# Mutations in a minibinder against a DUF1987 domain-containing protein

The target was a DUF1987 domain-containing protein from Bacteroidota bacterium.

Target sequence: MKPLIIKETNKTPRVVIDPTDGVIEIKGKSIPEDGSIFFNPILRELDRFGLNMSGKTRVNVQLEYFNTNSSKYIYQIFKKLEAMHRQDRPVQINWYYEQDDWDLQEAGEDYQSILKIPFKMIEIQGEEE

Starting binder sequence: RKPYHLMTGEEQEQADAEDKAGRPRHIPRALHLANVVYQEGRSPENQESISILLRIARAVAAQ

Backbone model:
């Protein structure tokens, strides 16, 4: 089964959807001018992913930032993952944020507050001064 | 962008001045997300999610 791999750009994140390893990664910046063009292929692949996965899916989200248009599509991604979890396809979402990036921390906490799946907030101590 | 309760004192003063002057305040992320959930459809689950997000948004506004 071939993974979906989308290379990062200065306006869109790297995305990996690997059903063999049960890994989803979204990393980088998300400020597309037209979020539907970027995100719809990802949403379609998630529908296929639920049919082909075995075991627990680990979802690693590490966004430097994202615009409000992207927040809708991130919500839709998480709702598809929630549906997988409710169908006995366990999912763990890991939301990474840098220390002192309280805007990104708040965004993750908002999603965490309304999703009924394991959703872990993970602080990164990286390159902060 | 920030919730009011996470703003610095200077940011809170600016937000209050804009509100007093009739300028739009920055819309909390929780309120924007509540609107996203609302547009997804009417269901008891969506209404529960909206209620949670509105409480968060009110807590930010009451700071």
């Amino acid at each position: 089964m071939k993974p979906l791999i989308i290379k990062e750009t200065n306006k869109t994140p790297r995305v990996v959807i690997d059903p063999t390893d049960g890994v989803i990664e979204i990393k980088g910046k998300s400020i597309p001018e037209d979020g539907s063009i970027f995100f719809n292929p990802i949403l379609r692949e998630l529908d296929r992913f639920g049919l082909n996965m075995s075991g627990k899916t680990r979802v690693n989200v590490q966004l430097e930032y994202f615009n409000t248009n992207s927040s809708k599509y991130i919500y839709q991604i998480f709702k598809k993952l929630e549906a997988m979890h409710r169908q006995d396809r366990p999912v763990q979402i890991n939301w990474y944020y840098e220390q002192d990036d309280w805007d990104l921390q708040e965004a993750g906490e908002d999603y965490q507050s309304i999703l009924k799946i394991p959703f872990k907030m993970i602080e990164i101590q990286g390159e902060e001064e | 962008r920030k919730p009011y309760h996470l703003m610095t004192g200077e940011e809170q003063e600016q937000a209050d001045a804009e509100d007093k002057a009739g300028r739009p305040r920055h819309i909390p992320r929780a309120l924007h997300l509540a609107n996203v959930v609302y547009q997804e459809g009417r269901s008891p689950e969506n209404q529960e999610s909206i209620s949670i997000l509105l409480r968060i948004a009110r807590a930010v506004a009451a700071q």

All structures and changes in binding described here are computational predictions, not experimental observations.

## 1. Variant S49K

S49K, in the binder's second helix, improved predicted binding over the starting design. Serine had rested against target I114; the longer lysine kept that contact and added a hydrogen bond to target Y75. The pose shifted, and binder E40 exchanged a hydrogen bond to target Q76 for a salt bridge to target K79, so the benefit may not have been purely local. This became the best design so far.

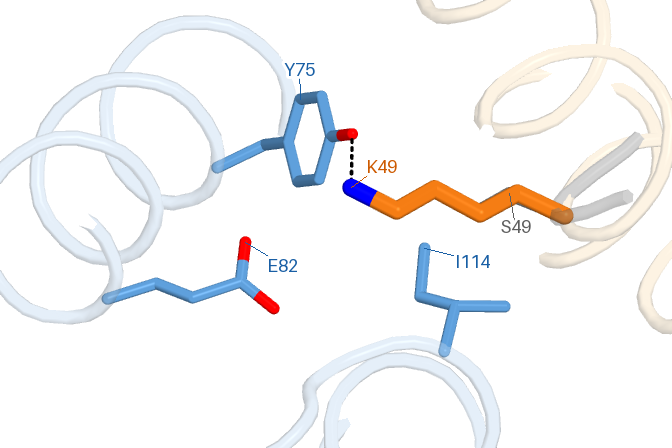
S49K with target Y75, E82 and I114, showing the old side chain in gray, the new one in orange and target residues in blue. Only one of the repeated predictions is pictured each time, with dashes for its possible hydrogen bonds; the text goes by what most predictions agree on, which may be fewer bonds.

## 2. Variant A30D, V37L, K49M

With A30D, V37L and K49M, predicted binding was greatly reduced, and the model could not place the binder reliably. In the first helix, A30 had made a backbone hydrogen bond to target D110, and V37 had lain against target Y75. Aspartate might repel D110, leucine might crowd Y75, and methionine lacks the amine of binder K49, but these effects could not be separated.

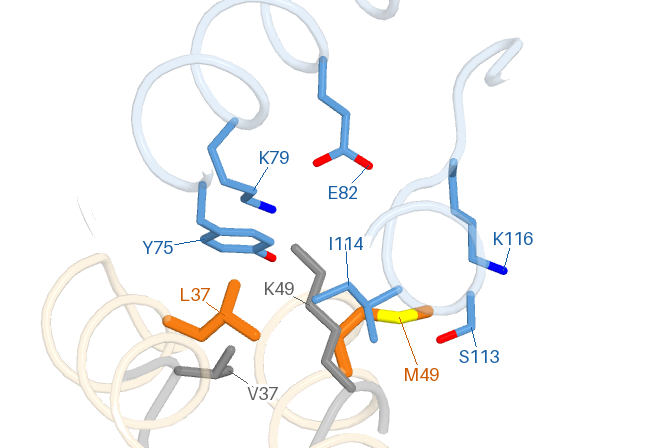
K49M and V37L with target Y75, K79, E82 and I114.

## 3. Variant R29K, L33K, E45I

Combining R29K, L33K and E45I sharply reduced predicted binding and left the pose uncertain. Binder R29 had formed a salt bridge with target D103, and binder E45 one with target R86. L33, in the first helix, had nestled among target Y75, D110, Y111 and I114. A charge in that largely hydrophobic site was a plausible cause, though not an isolated one.

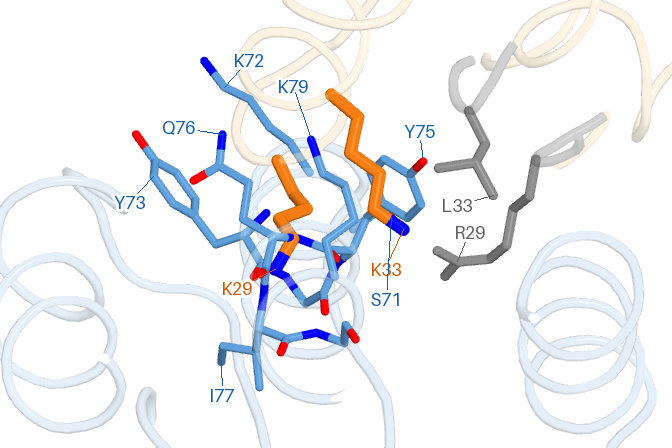
R29K and L33K, laid onto the earlier design's pose, with target S71, K72, Y75 and K79.

## 4. Variant A30L, E40D

Predicted binding was improved by A30L and E40D, both in the first helix. Leucine lay against target D110 in place of alanine's backbone hydrogen bond. The shorter aspartate kept the salt bridge to target K79 but lost contact with target Y75. As the pose shifted, binder H26 engaged target E106 and D110, and binder R29 paired with E106. Neither mutation could be credited alone, and both were carried forward.

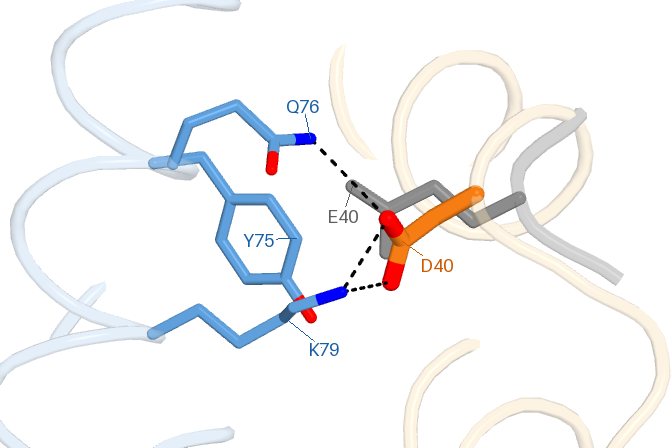
E40D with target Y75, Q76 and K79.

## 5. Variant R29K, K49D

The pair R29K and K49D greatly reduced predicted binding, and no dependable pose emerged. In the best design so far, binder R29 bridged target D103 and E106, while binder K49 had acquired a salt bridge to target E82. Aspartate would probably repel E82, and lysine at position 29 may span two carboxylates less well than arginine.

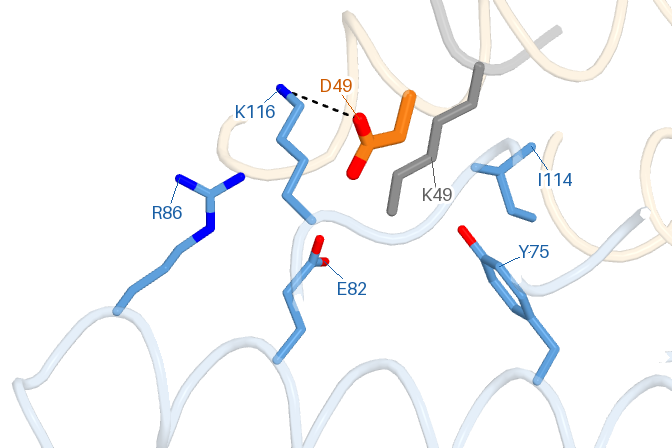
K49D with target Y75, E82, R86 and I114.

## 6. Variant R1H, R23D, K49F

R1H, R23D and K49F together left predicted binding much reduced, without a reliable placement. Binder R1 in the terminal loop, R23 in the first helix and K49 had paired with target D103, E106 and E82, respectively. Removing or reversing these positive charges probably made the binder a poorer match for the acidic surface.

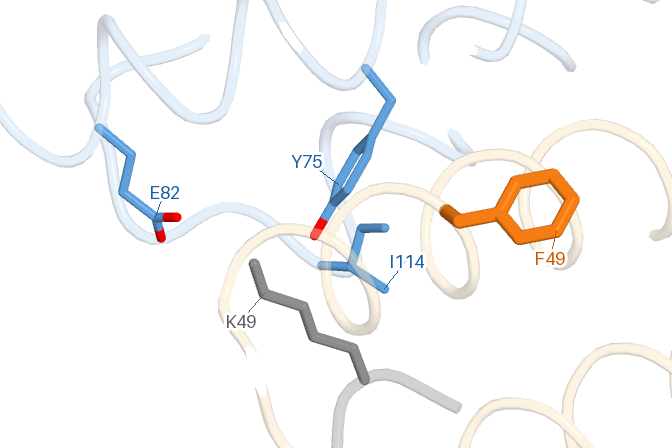
K49F, laid onto the earlier design's pose, with target Y75, E82 and I114.

## 7. Variant E45T

On its own, E45T greatly reduced predicted binding and made the pose uncertain. This second-helix glutamate had sat near the like charge of target E82 but formed a salt bridge with target R86. Losing the bridge apparently outweighed any relief from repulsion. Threonine's branched side chain is also less suited to a helix.

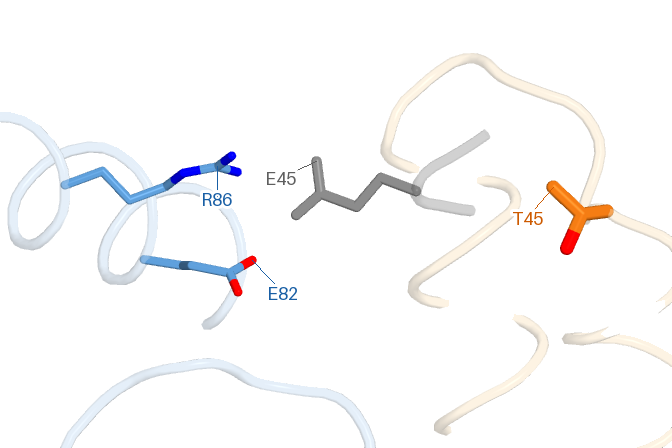
E45T, laid onto the earlier design's pose, with target E82 and R86.

## 8. Variant H26N

Predicted binding was reduced by H26N. The first-helix histidine had leaned against target E106 and hydrogen-bonded to target D110, whereas the smaller asparagine only grazed E106. The shifted pose brought binder D40 against target Y75 and paired binder E48 with target K116, but these gains apparently did not compensate.

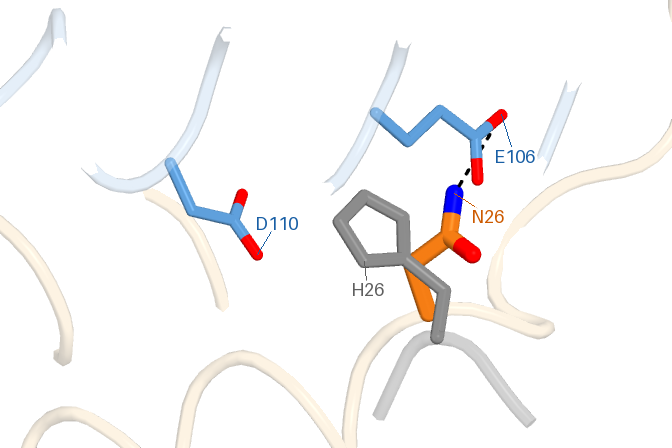
H26N with target E106 and D110.

## 9. Variant H5Y, L33Y

H5Y with L33Y produced a large reduction in predicted binding and no trustworthy pose. Binder H5, in a loop, had made no lasting target contact, so L33Y was the likelier cause. Tyrosine's ring and polar hydroxyl may have fitted poorly among target Y75, D110, Y111 and I114.

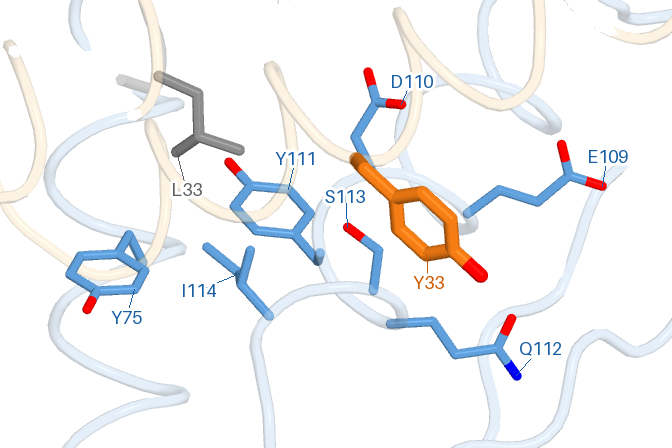
L33Y, laid onto the earlier design's pose, with target Y75, D110, Y111 and I114.

## 10. Variant L33S

L33S alone was enough to reduce predicted binding greatly, leaving the binder's position unresolved. A small, polar serine would probably leave unfilled the space that leucine had occupied against target Y75, Y111 and I114. This was the most direct evidence that binder position 33 needed hydrophobic bulk.

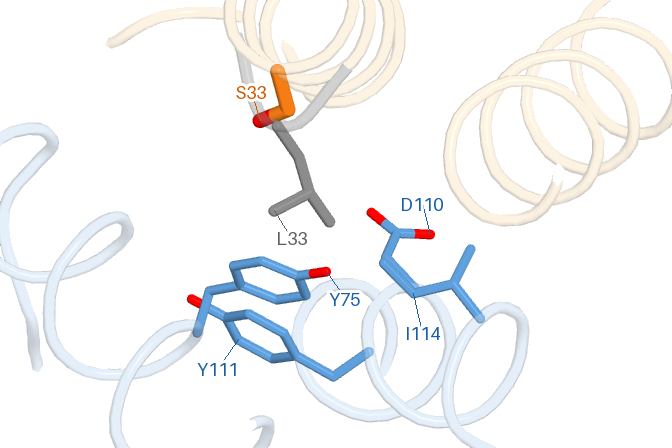
L33S, laid onto the earlier design's pose, with target Y75, D110, Y111 and I114.

## 11. Variant R23Q, N46D, L53I

For R23Q, N46D and L53I, predicted binding was strongly reduced and the pose was unreliable. Glutamine could not retain the salt bridge from binder R23 to target E106. In the second helix, N46 had only brushed target Y75, while L53 had rested on target I114. Altered charge or isoleucine's different shape could each have contributed.

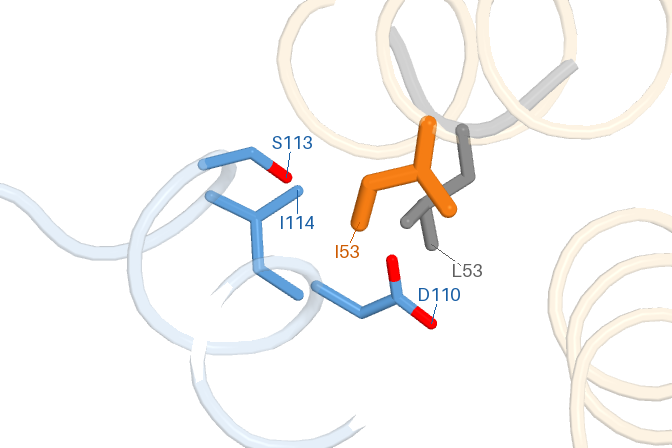
L53I, laid onto the earlier design's pose, with target D110, S113 and I114.

## 12. Variant D19E, H26L, K49S

D19E, H26L and K49S greatly reduced predicted binding, with no convincing placement. Binder D19, in the first helix, had no persistent target contact. Leucine could not reproduce the hydrogen bond from binder H26 to target D110, and restoring serine at position 49 removed the charge that paired with target E82. Both losses probably mattered.

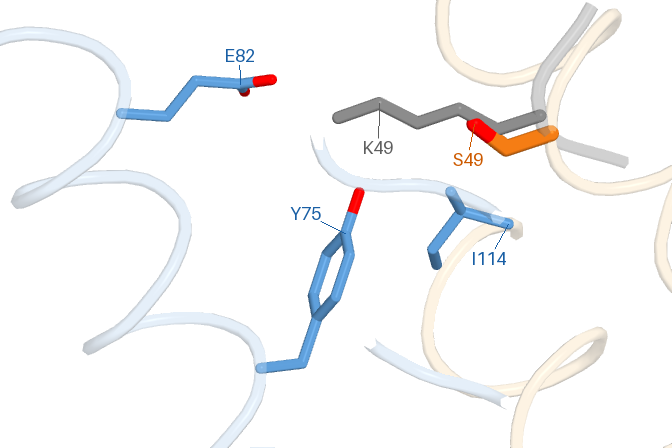
K49S with target Y75, E82 and I114.

## 13. Variant R1L, H26Y

Predicted binding was greatly reduced with R1L and H26Y. Binder L1 lost arginine's salt bridge to target D103, and binder Y26 touched target E106 without histidine's hydrogen bond to target D110. In the shifted pose, binder D40 gained contact with target Y75 while binder L33 lost it. As with H26N, the missing D110 bond may have contributed.

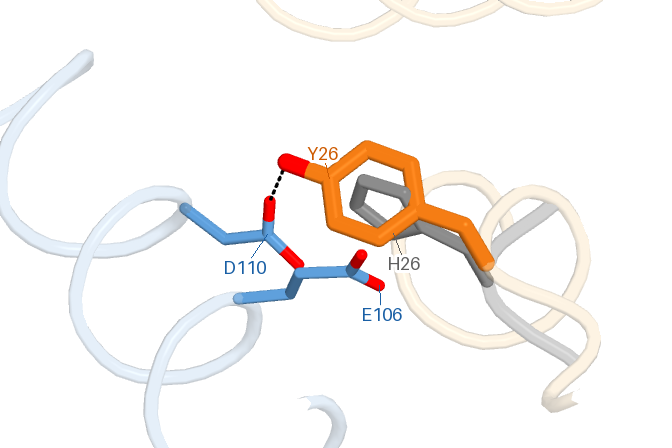
H26Y with target E106 and D110.

## 14. Variant R23F, D40A, L53K

The combination of R23F, D40A and L53K reduced predicted binding steeply and gave no reliable complex. The first two mutations removed the charges that had paired with target E106 and K79, and the third put a charge where leucine had met hydrophobic target I114. Any of these could have been responsible.

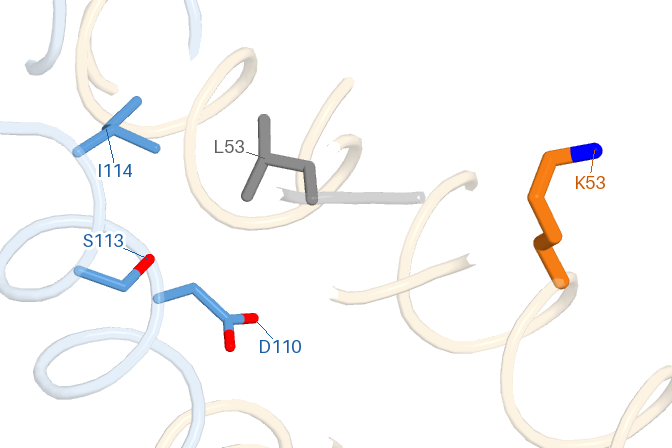
L53K, laid onto the earlier design's pose, with target D110, S113 and I114.

## 15. Variant P24K, H32N, I56R

P24K, H32N and I56R improved predicted binding. In the second helix, I56 had only skimmed target S113, whereas arginine lay against it and formed a salt bridge with target D110. In the first helix, N32 kept histidine's hydrogen bond to target S71 but lost its contacts with target T68, and position 24 made no lasting contact before or after. The new bridge was a plausible, though unisolated, explanation. All three mutations entered the best design so far.

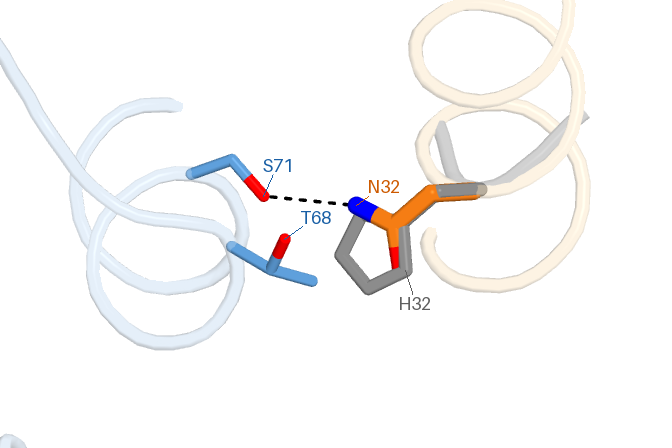
H32N with target T68 and S71.

## 16. Variant P28A, L31Y, D40E

With P28A, L31Y and D40E, predicted binding was improved. The restored glutamate kept the salt bridge to target K79 and reached target Q76 with a hydrogen bond, while binder R29 regained a salt bridge to target D103. Binder positions 28 and 31 had no stable target contacts in either form, although replacing proline may have steadied the first helix. The contributions were not separable, and all three mutations were kept.

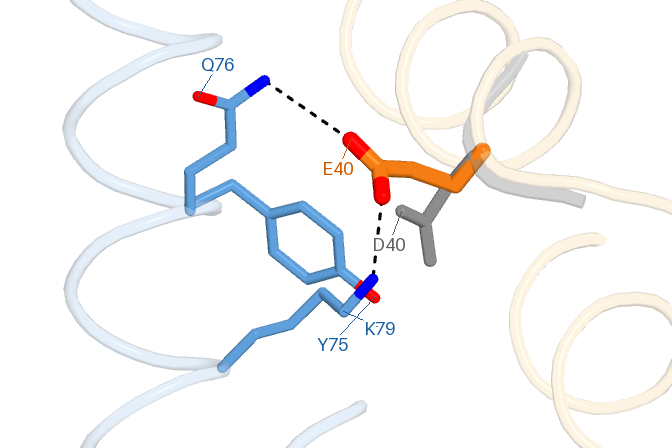
D40E with target Y75, Q76 and K79.

## 17. Variant R1K, L33F, K49P

R1K, L33F and K49P reduced predicted binding. Binder position 1 made no lasting contact as either residue, and F33 touched the same target residues as leucine. P49 still met target I114 but lost lysine's bonds to target Y75 and E82, and proline may have strained the helix. Binder N32 also lost its hydrogen bond to target S71, and binder E40 its salt bridge to target K79. Phenylalanine's own effect remained unclear.

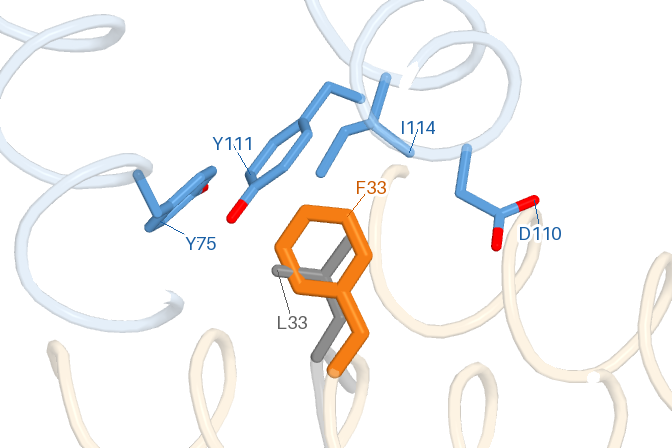
L33F with target Y75, D110, Y111 and I114.

## The best design and what the target favors

Variant 16 was the best overall, with a confidently modelled interface and predicted binding greatly improved over the start. It carried P24K, P28A, A30L, L31Y, H32N, S49K and I56R, with position 40 back at glutamate.

Final binder sequence: RKPYHLMTGEEQEQADAEDKAGRKRHIARLYNLANVVYQEGRSPENQEKISILLRRARAVAAQ

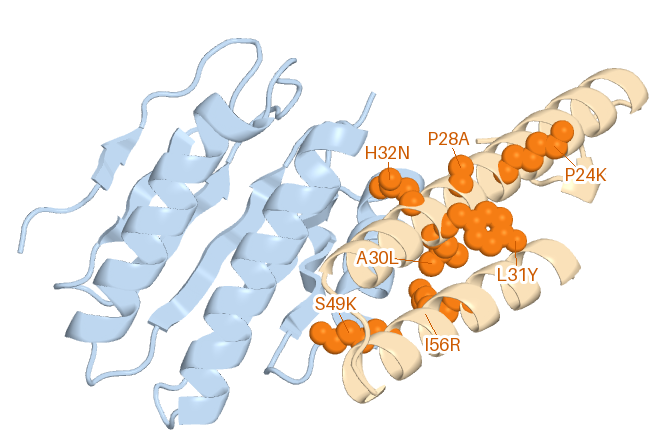
The final complex, with the target in pale blue, the binder in pale orange and side chains that differ from the start as orange spheres.

The predictions favored a hydrophobic center, with binder L33 among target Y75, Y111 and I114. Binder V36 and V37 covered Y75, and binder I52 and L53 covered I114.

Around this center, they favored complementary charges. Binder R25 and R29 met target D103, R29 also met E106, and binder H26, L30 and R56 engaged target D110. Lysine at binder position 49 reached target Y75 and E82. Acidic residues suited binder position 40, where either length paired with target K79, and position 45, opposite target R86. Binder N32 supplied a hydrogen bond to target S71.

The clearest changes to avoid, each tested alone, were a small polar residue at binder position 33, threonine in place of E45 and asparagine in place of H26. Combined mutations also argued, less directly, against charges in the hydrophobic center, replacing binder K49, and placing acidic side chains opposite target E82, E106 or D110 without a compensating partner.